Minibinder mutations against a Weeksellaceae HEPN AbiU2-like domain-containing protein

A proline set within a helix marks this site on the target, a HEPN AbiU2-like domain-containing protein from Weeksellaceae. The starting design, a 79-residue minibinder, lays its first helix over that proline, its strands against a nearby threonine, and its second helix and the following loop along a largely hydrophobic surface.

Target sequence: MDRLIEIYKSLSFLFTQIKLTILCIEECIKNHSELSKIEFDENFYNEPGFSMASRAILSNHCLIQFKSFLDEYKNFNESNFDKKYAESIRKVRNINQYGIKRISKWKDLEKFRNDILAHNFRANKKSFFNNPNNEVYEYLIPDSLNEKKVCLMIMQKICLNIMNEFPEVITHSNVIYYNIGMNLKINFDSKLDLEEEIRLINENM

Starting binder sequence: MEKDLEKLEAIKKFIENAYRKKGYEVRVDIEPDEENDGYKLAVTVYDEDGNEIVYAELPQAYLMALFFPFGDSPEILKN

Folding the sequences together gives this model.
Amino acid sequence: MDRLIEIYKSLSFLFTQIKLTILCIEECIKNHSELSKIEFDENFYNEPGFSMASRAILSNHCLIQFKSFLDEYKNFNESNFDKKYAESIRKVRNINQYGIKRISKWKDLEKFRNDILAHNFRANKKSFFNNPNNEVYEYLIPDSLNEKKVCLMIMQKICLNIMNEFPEVITHSNVIYYNIGMNLKINFDSKLDLEEEIRLINENM
Amino acid sequence: MEKDLEKLEAIKKFIENAYRKKGYEVRVDIEPDEENDGYKLAVTVYDEDGNEIVYAELPQAYLMALFFPFGDSPEILKN
Repeated sequence: MDRLIEIYKSLSFLFTQIKLTILCIEECIKNHSELSKIEFDENFYNEPGFSMASRAILSNHCLIQFKSFLDEYKNFNESNFDKKYAESIRKVRNINQYGIKRISKWKDLEKFRNDILAHNFRANKKSFFNNPNNEVYEYLIPDSLNEKKVCLMIMQKICLNIMNEFPEVITHSNVIYYNIGMNLKINFDSKLDLEEEIRLINENM
Repeated sequence: MEKDLEKLEAIKKFIENAYRKKGYEVRVDIEPDEENDGYKLAVTVYDEDGNEIVYAELPQAYLMALFFPFGDSPEILKN
């Protein structure tokens, strides 16, 4: 039961974070006119405006979160639990199968994350910045806001279907509240002198 | 406020049904939350001898984020 609760906590946490990311994307779209007045650099040729850059950053983060959700869901598998849970886990997985297949039609989620977000714009040992043959890199990913919302609703249903079969996952005392930062201690340098650090970089590089 | 209670009633029914399908006696009470604005669900589960085996308090904000991510009740809360 403890491992089942941990997997549910991870899935429901990811669901909550994905929801917040989508709400942030919505807010950027809603405020496009105001955000378009903000410029990164007046001399920056061919840069996206602040509104479009913000949406792109949030959208890419959302795609990472989708892949993380799918990876965690793989742990919700009968082979990972006591045999007394095996039939119930198979039942929930069968119910969720449509939703998992529907999200999995976006077959390039992992490839996109790896190529663009984790491997510094490299695919098949080639850099996107050295592309003399104008090779096109295609990714089948859920890029639109509406498709992100569809994926989120499926993830909600997945979480609720687990809870419906295993209500213990929500009534366990350790599952009461998810709040980023409440259980983290972040040590940071509050005394950083930016000008001095820049000077040191210039002197030593 | 009344919309929040209507949503919490739907969530209460979902939790009750989930435990009842497993053969448990369950009680879910919607209570004012002294620590946060709004309400909480107090969930109590009993074994076949009437002993309390689970007690949990679930804040409204957590439940709303999970069950109503875009405001409206999804069909999956209706049985």

All structures here are predicted, and every binding outcome is inferred from them rather than measured. Each variant is made from, and compared with, the baseline, meaning the best design up to that point.

Variant 1. Following Ala65→Tyr, the complex is predicted to be about equally stable. Ala65, in the binder's second helix, only grazes target Phe15 and Lys19, whereas the tyrosine reaches target Thr16 and rests against it. The added contact brings no evident benefit, and the starting design remains the baseline.

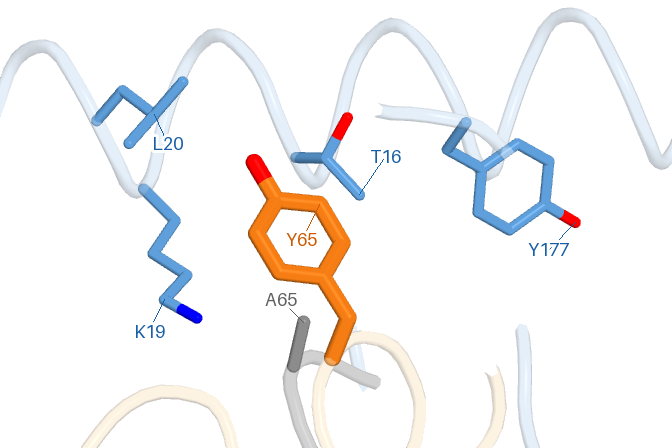
Ala65→Tyr, with the old side chain in gray, the new one in orange, and target Thr16, Lys19, Leu20 and Tyr177 in blue. Throughout, dashed lines are the polar contacts of just the one model drawn; the text goes by what most predictions agree on, which may be fewer bonds.

Variant 2. Ala18→Arg greatly weakens predicted binding. Ala18, in the binder's first helix, sits against target Asn164 and Pro167. With arginine the binder cannot be placed reliably, so its contacts are unknown. A long, charged side chain plausibly has no room where a methyl group fits, and alanine stays.

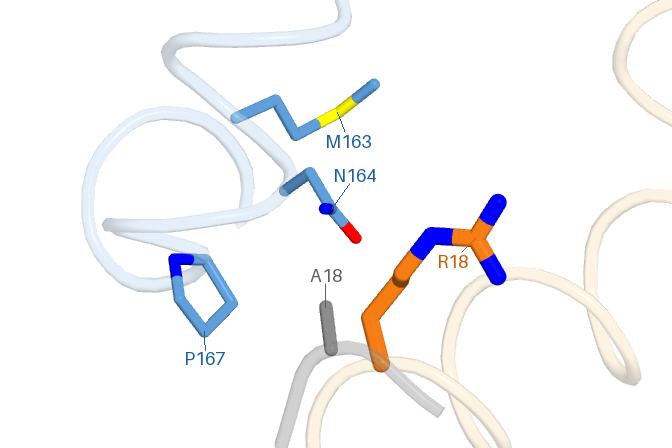
Ala18→Arg beside target Met163, Asn164 and Pro167.

Variant 3. The computed affinity conferred by Ala65→Asn and Leu66→Met exceeds that of the baseline. In the binder's second helix, Asn65 hydrogen-bonds to target Thr16 and Lys19, which alanine's side chain cannot do. Leucine at position 66 lies against target Met163, while the longer, flexible methionine contacts target Ser12, Phe15, Cys159 and Leu160 and keeps the backbone hydrogen bond to Gln156. Either change could account for the gain, and both enter the baseline.

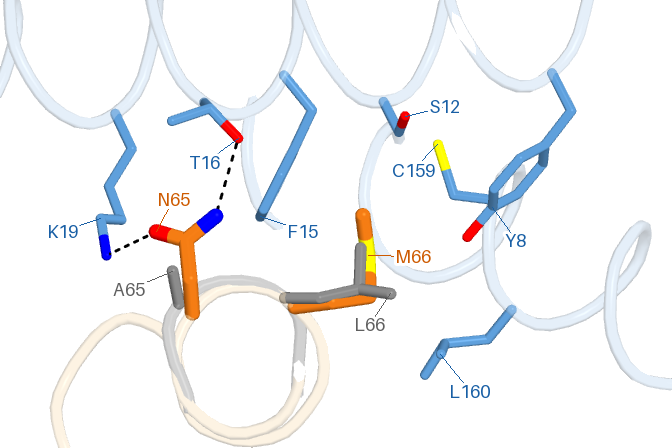
Ala65→Asn and Leu66→Met among target Ser12, Phe15, Thr16, Lys19, Cys159 and Leu160.

Variant 4. Calculations indicate that Leu63→Phe is roughly neutral toward complex formation. Leu63, also in the binder's second helix, scarcely reaches target Ile170, and the larger ring makes fuller contact. Elsewhere, binder Val54 loses touch with target His172, so the two effects may cancel. The mutation is not kept.

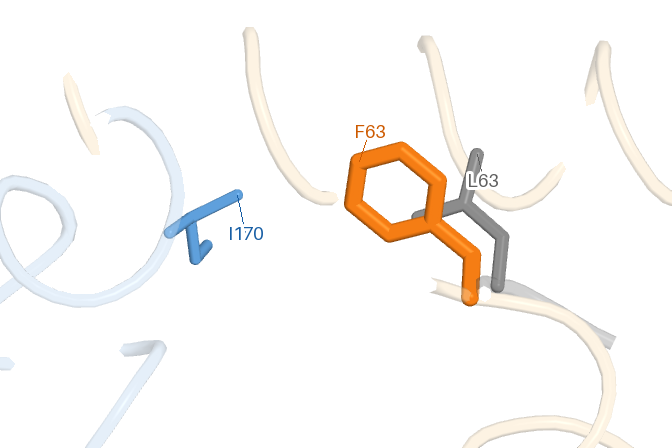
Leu63→Phe next to target Ile170.

Variant 5. The modeled complex suggests that Tyr62→Phe leaves binding essentially unchanged. This second-helix tyrosine only brushes target Tyr8 and Ile170, and the phenylalanine leans on target Tyr177. Binder Ile15 and Met66 gain contacts with target Ile170 and Met163, respectively, while binder Val54 loses target His172. The hydroxyl seems dispensable in this pose, but the baseline keeps tyrosine.

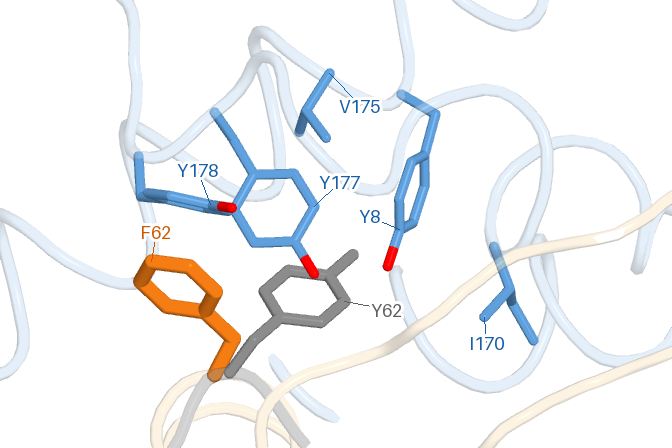
Tyr62→Phe with target Tyr8, Ile170, Val175, Tyr177 and Tyr178.

Variant 6. The Met66→Ser variant is expected to bind the target worse. Serine gives up methionine's packing against target Ser12, Phe15, Cys159 and Leu160, along with the backbone hydrogen bond to Gln156, leaving only glancing contacts. A new backbone hydrogen bond from binder Pro69 to target Lys19 apparently does not make up for the lost nonpolar bulk. Methionine stays.

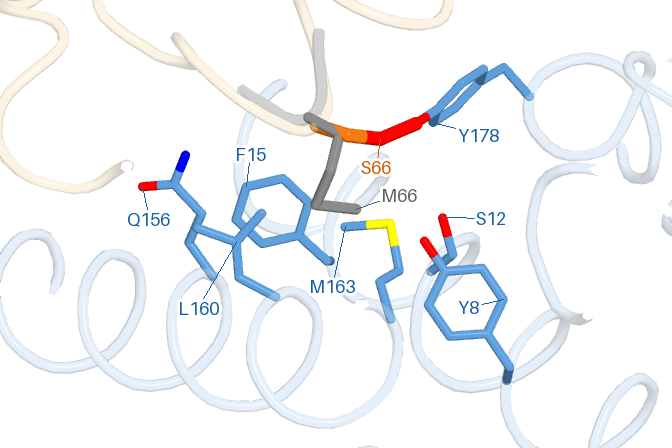
Met66→Ser near target Ser12, Phe15, Gln156, Leu160 and Met163.

Variant 7. Following Phe67→Tyr, the modeled complex is less stable. At the end of the binder's second helix, either residue covers target Leu160 and Met163 and hydrogen-bonds through its backbone to target Gln156. Binder Ile15 even gains a contact with target Ile170, so the contacts do not explain the loss. A hydroxyl may be costly to bury against this nonpolar patch. Phenylalanine is retained.

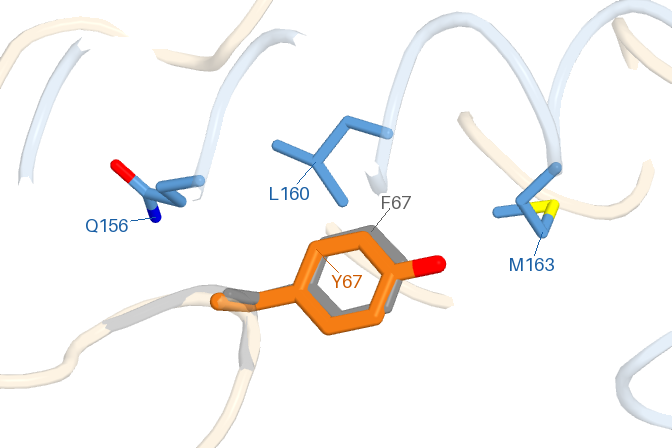
Phe67→Tyr with target Gln156, Leu160 and Met163.

Variant 8. Together, Tyr62→Ala and Phe67→Ser sharply weaken predicted binding. The binder's second helix loses two rings, and no dependable pose emerges. In the baseline, binder Phe67 covers target Leu160 and Met163 while binder Tyr62 makes only light contact. That makes the serine the likelier cause, although the pair cannot be separated. Neither mutation is kept.

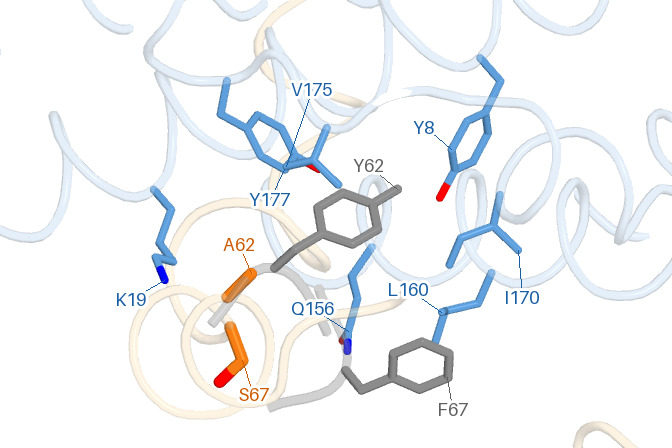
Tyr62→Ala and Phe67→Ser, overlaid on the earlier design's pose, with target Tyr8, Gln156, Leu160, Ile170 and Tyr177.

Variant 9. The predicted affinity conferred by Ala18→Gly and Phe68→Trp trails far behind that of the baseline. Without its methyl group, binder position 18 hardly meets target Asn164 and Pro167, and glycine also tends to destabilize helices. At binder loop position 68, tryptophan merely skims target Gln156, as phenylalanine does. Binder Lys22 gains a hydrogen bond to the target Glu165 backbone, and binder Met66 reaches target Met163. The lost packing points toward glycine without isolating it, and both mutations are dropped.

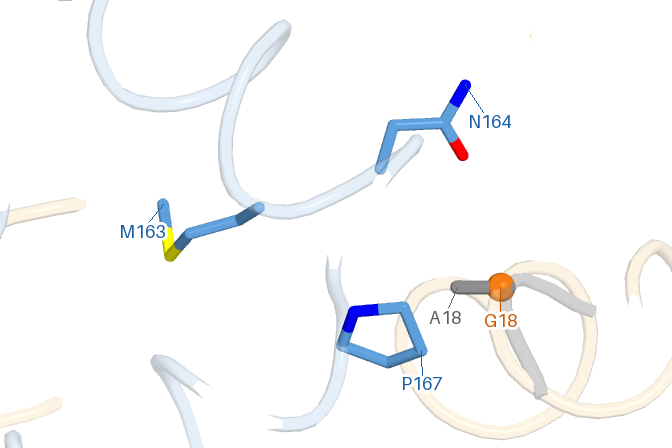
Ala18→Gly beside target Met163, Asn164 and Pro167.

Variant 10. Calculations indicate that Val43→Asn with Phe67→Tyr strongly disfavors complex formation. In the baseline, Val43 on the binder's second strand rests on target Thr171, and binder Phe67 on target Leu160 and Met163. The variant has no trustworthy pose. Because the tyrosine alone costs less, placing a polar amide on the strand probably adds to the damage, at the interface or in the fold. The baseline stands.

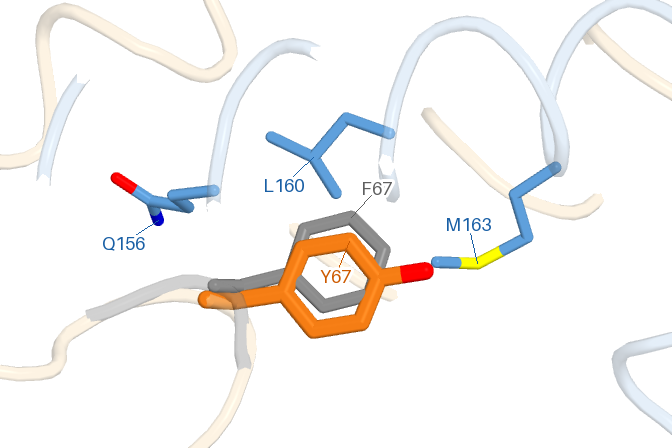
Phe67→Tyr near target Gln156, Leu160 and Met163.

Variant 11. The modeled complex suggests that Phe67→Asn loosens binding considerably. The asparagine leaves target Leu160, Met163 and Gln156 to hydrogen-bond with target Ser12 and touch Phe15. The binder shifts, gaining contacts with target Ile170 but losing the hydrogen bonds from its Asn65 to target Thr16 and Lys19. The phenyl ring, which stays, appears to hold the second helix in register.

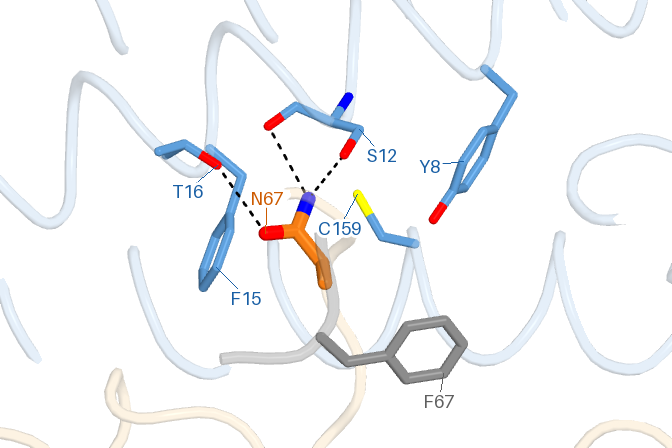
Phe67→Asn, with the old binder overlaid on the new pose, near target Tyr8, Ser12, Phe15, Thr16 and Cys159.

Variant 12. The Ala18→Ile variant is predicted to bind the target worse. Isoleucine keeps alanine's contacts with target Asn164 and Pro167 and adds Met163. However, binder Phe14 parts from target Asn164, binder Val43 from target Thr171, and binder Lys22 from its salt bridge with target Glu168. The branched side chain seems to wedge the surrounding surfaces apart, and alanine remains.

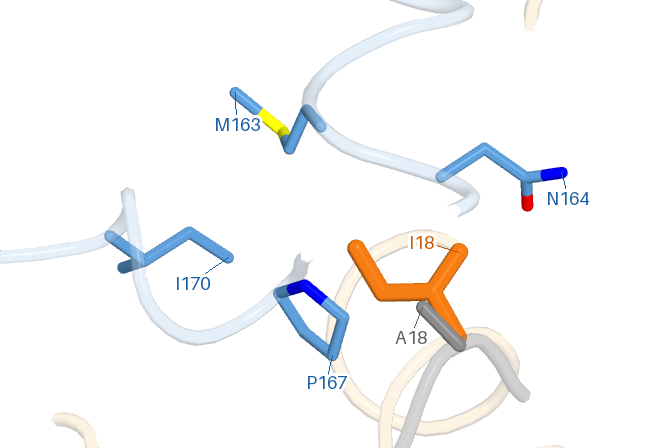
Ala18→Ile with target Met163, Asn164, Pro167 and Ile170.

Variant 13. Following Lys22→His, the computed complex is much more stable. Lys22, in the binder's first helix, touches target Pro167 and forms a salt bridge with target Glu168. Histidine gives up that bridge, lies against target Glu165 and Pro167, and hydrogen-bonds to the Glu165 backbone. The pose shifts, bringing binder Phe14 and Ile15 onto target Ile170, though it also puts binder Lys7 near the like charge of target Lys185. A compact ring may seat the helix better than a flexible lysine. This variant becomes the baseline.

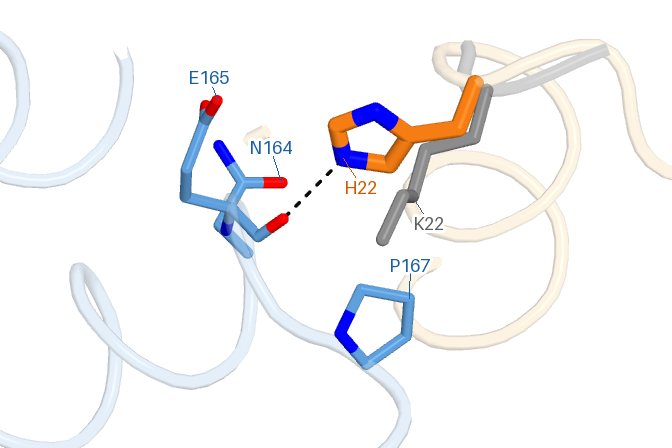
Lys22→His, with the old binder overlaid on the new pose, beside target Asn164, Glu165 and Pro167.

Variant 14. Lys21→Ser greatly weakens modeled binding. Although close to target Lys91, this first-helix lysine forms a salt bridge with target Glu165 and hydrogen-bonds to both the side chain and backbone of target Asn164. Serine only just reaches that asparagine, the pose moves, and binder Ala18 comes off target Pro167. Length and positive charge both plausibly matter, and lysine is kept.

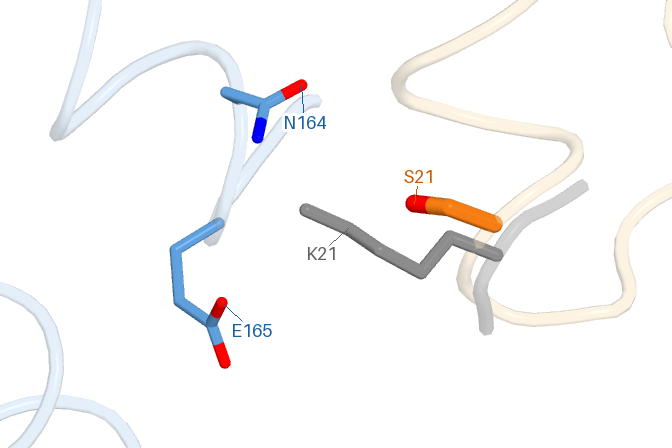
Lys21→Ser next to target Asn164 and Glu165.

Variant 15. The expected affinity conferred by Ser73→Met falls far below that of the baseline. Ser73, in the loop after the binder's second helix, nestles against target Phe188, whereas methionine finds no consistent partner. The pose changes, and binder Phe68 loses its backbone hydrogen bond to target Lys185. A small residue may be what lets this loop lie close to the target. Serine stays.

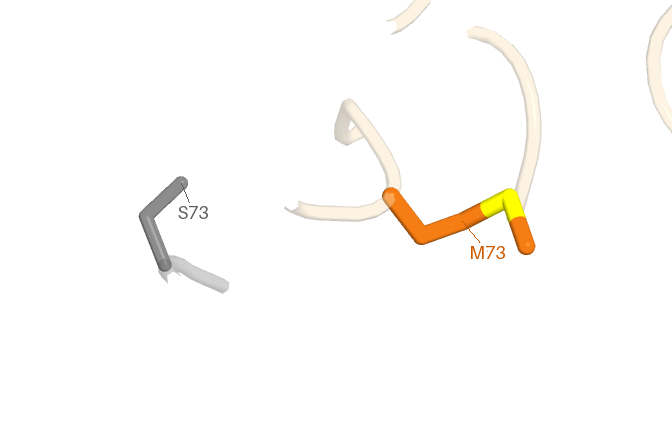
Ser73→Met, with the old binder overlaid on the new pose and no target residue near enough to draw.

Variant 16. Calculations indicate that Glu75→Tyr with Lys78→Arg strongly disfavors complex formation. The original loop residues only graze target Asn202 and Lys157, respectively. Tyrosine adds packing against target Met153 and Ile198 and a backbone hydrogen bond to Asn202, while arginine makes no lasting contact. Despite some other gains, binder Tyr19 loses its packing and hydrogen bond with target Thr171, and binder Phe14 leaves target Ile170. These first-helix losses may outweigh the gains, but neither mutation can be singled out, and neither is kept.

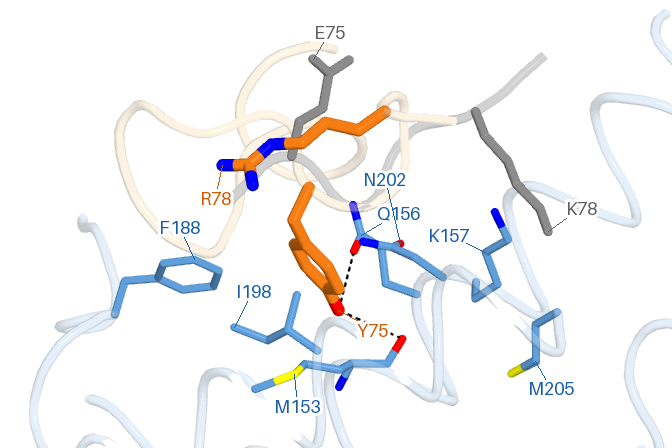
Glu75→Tyr and Lys78→Arg among target Met153, Lys157, Phe188, Ile198 and Asn202.

Variant 17. The modeled complex suggests that Leu58→Ala loosens binding substantially. On the binder's third strand, both residues make only marginal contact with target Ile170, so direct contacts do not explain the result. The pose shifts, and binder Tyr19 again loses its hold on target Thr171. Leucine may support the binder's own structure behind the interface, and it is retained.

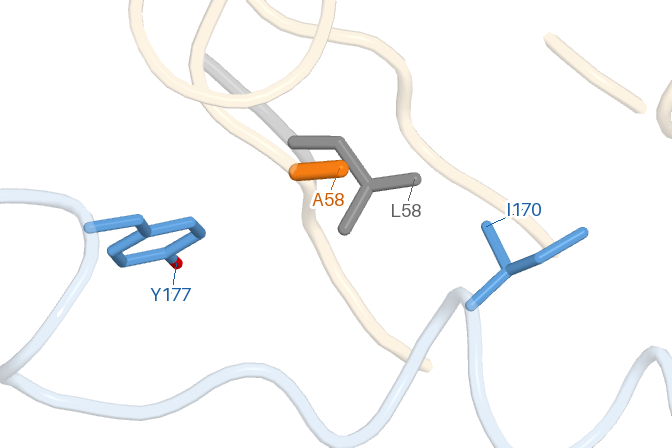
Leu58→Ala near target Ile170 and Tyr177.

Variant 18. The variant carrying Phe67→Met and Glu75→His is predicted to bind far worse. It removes the ring covering target Leu160 and Met163 and alters a loop residue that only brushes target Asn202. The resulting pose is too uncertain to show contacts. Other variants at binder position 67 make the lost ring a likely cause, though histidine may contribute. The baseline is unchanged.

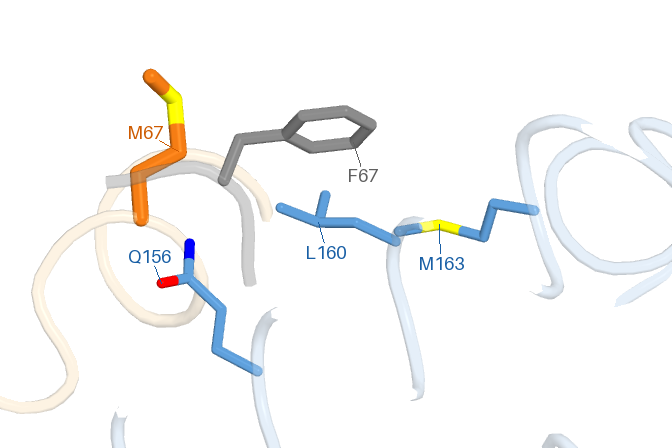
Phe67→Met, overlaid on the earlier design's pose, with target Gln156, Leu160 and Met163.

The best design overall is variant 13, which carries Lys22→His, Ala65→Asn and Leu66→Met. It is predicted to bind far better than the starting design, and its interface is modeled with confidence.

Final binder sequence: MEKDLEKLEAIKKFIENAYRKHGYEVRVDIEPDEENDGYKLAVTVYDEDGNEIVYAELPQAYLMNMFFPFGDSPEILKN

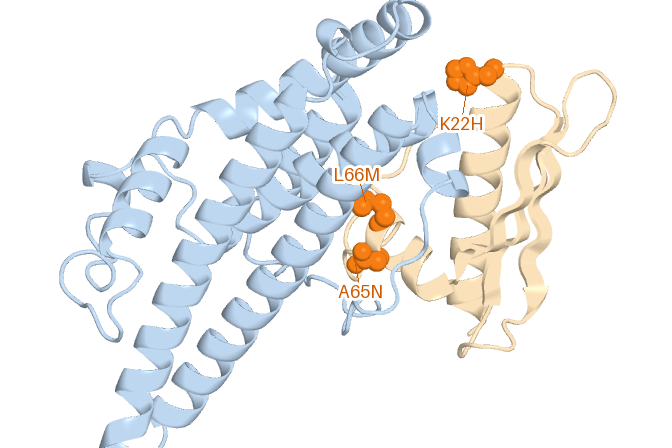
The whole final complex, with the target in pale blue, the binder in pale orange, and the side chains that differ from the start as orange spheres.

On the binder's first helix, the predictions favor a close fit around target Asn164, Glu165 and Pro167. That means a small alanine at position 18, a long, positive lysine at 21, and a histidine at 22 that can both pack and hydrogen-bond to the backbone. Nearby, binder Phe14 and Ile15 cover target Ile170, while binder Tyr19, Val43 and Ala56 meet target Thr171.

On the second helix, the predictions favor phenylalanine at 67 over target Leu160 and Met163. They also favor, as a pair, a hydrogen-bonding asparagine at 65 facing target Thr16 and Lys19 and a long, nonpolar methionine at 66 reaching target Phe15 and Cys159. In the following binder loop, Pro69 and Gly71 form backbone hydrogen bonds with target Ile186, and binder Phe70 and the small Ser73 meet target Phe188.

The binder changes to avoid, by these predictions, are bulk at 18 or 73, polar replacements at 67, and short side chains at 21, 58 or 66. Adding rings at 63 or 65 brings no computed benefit, and a new contact is best judged by whether the rest of the interface stays seated.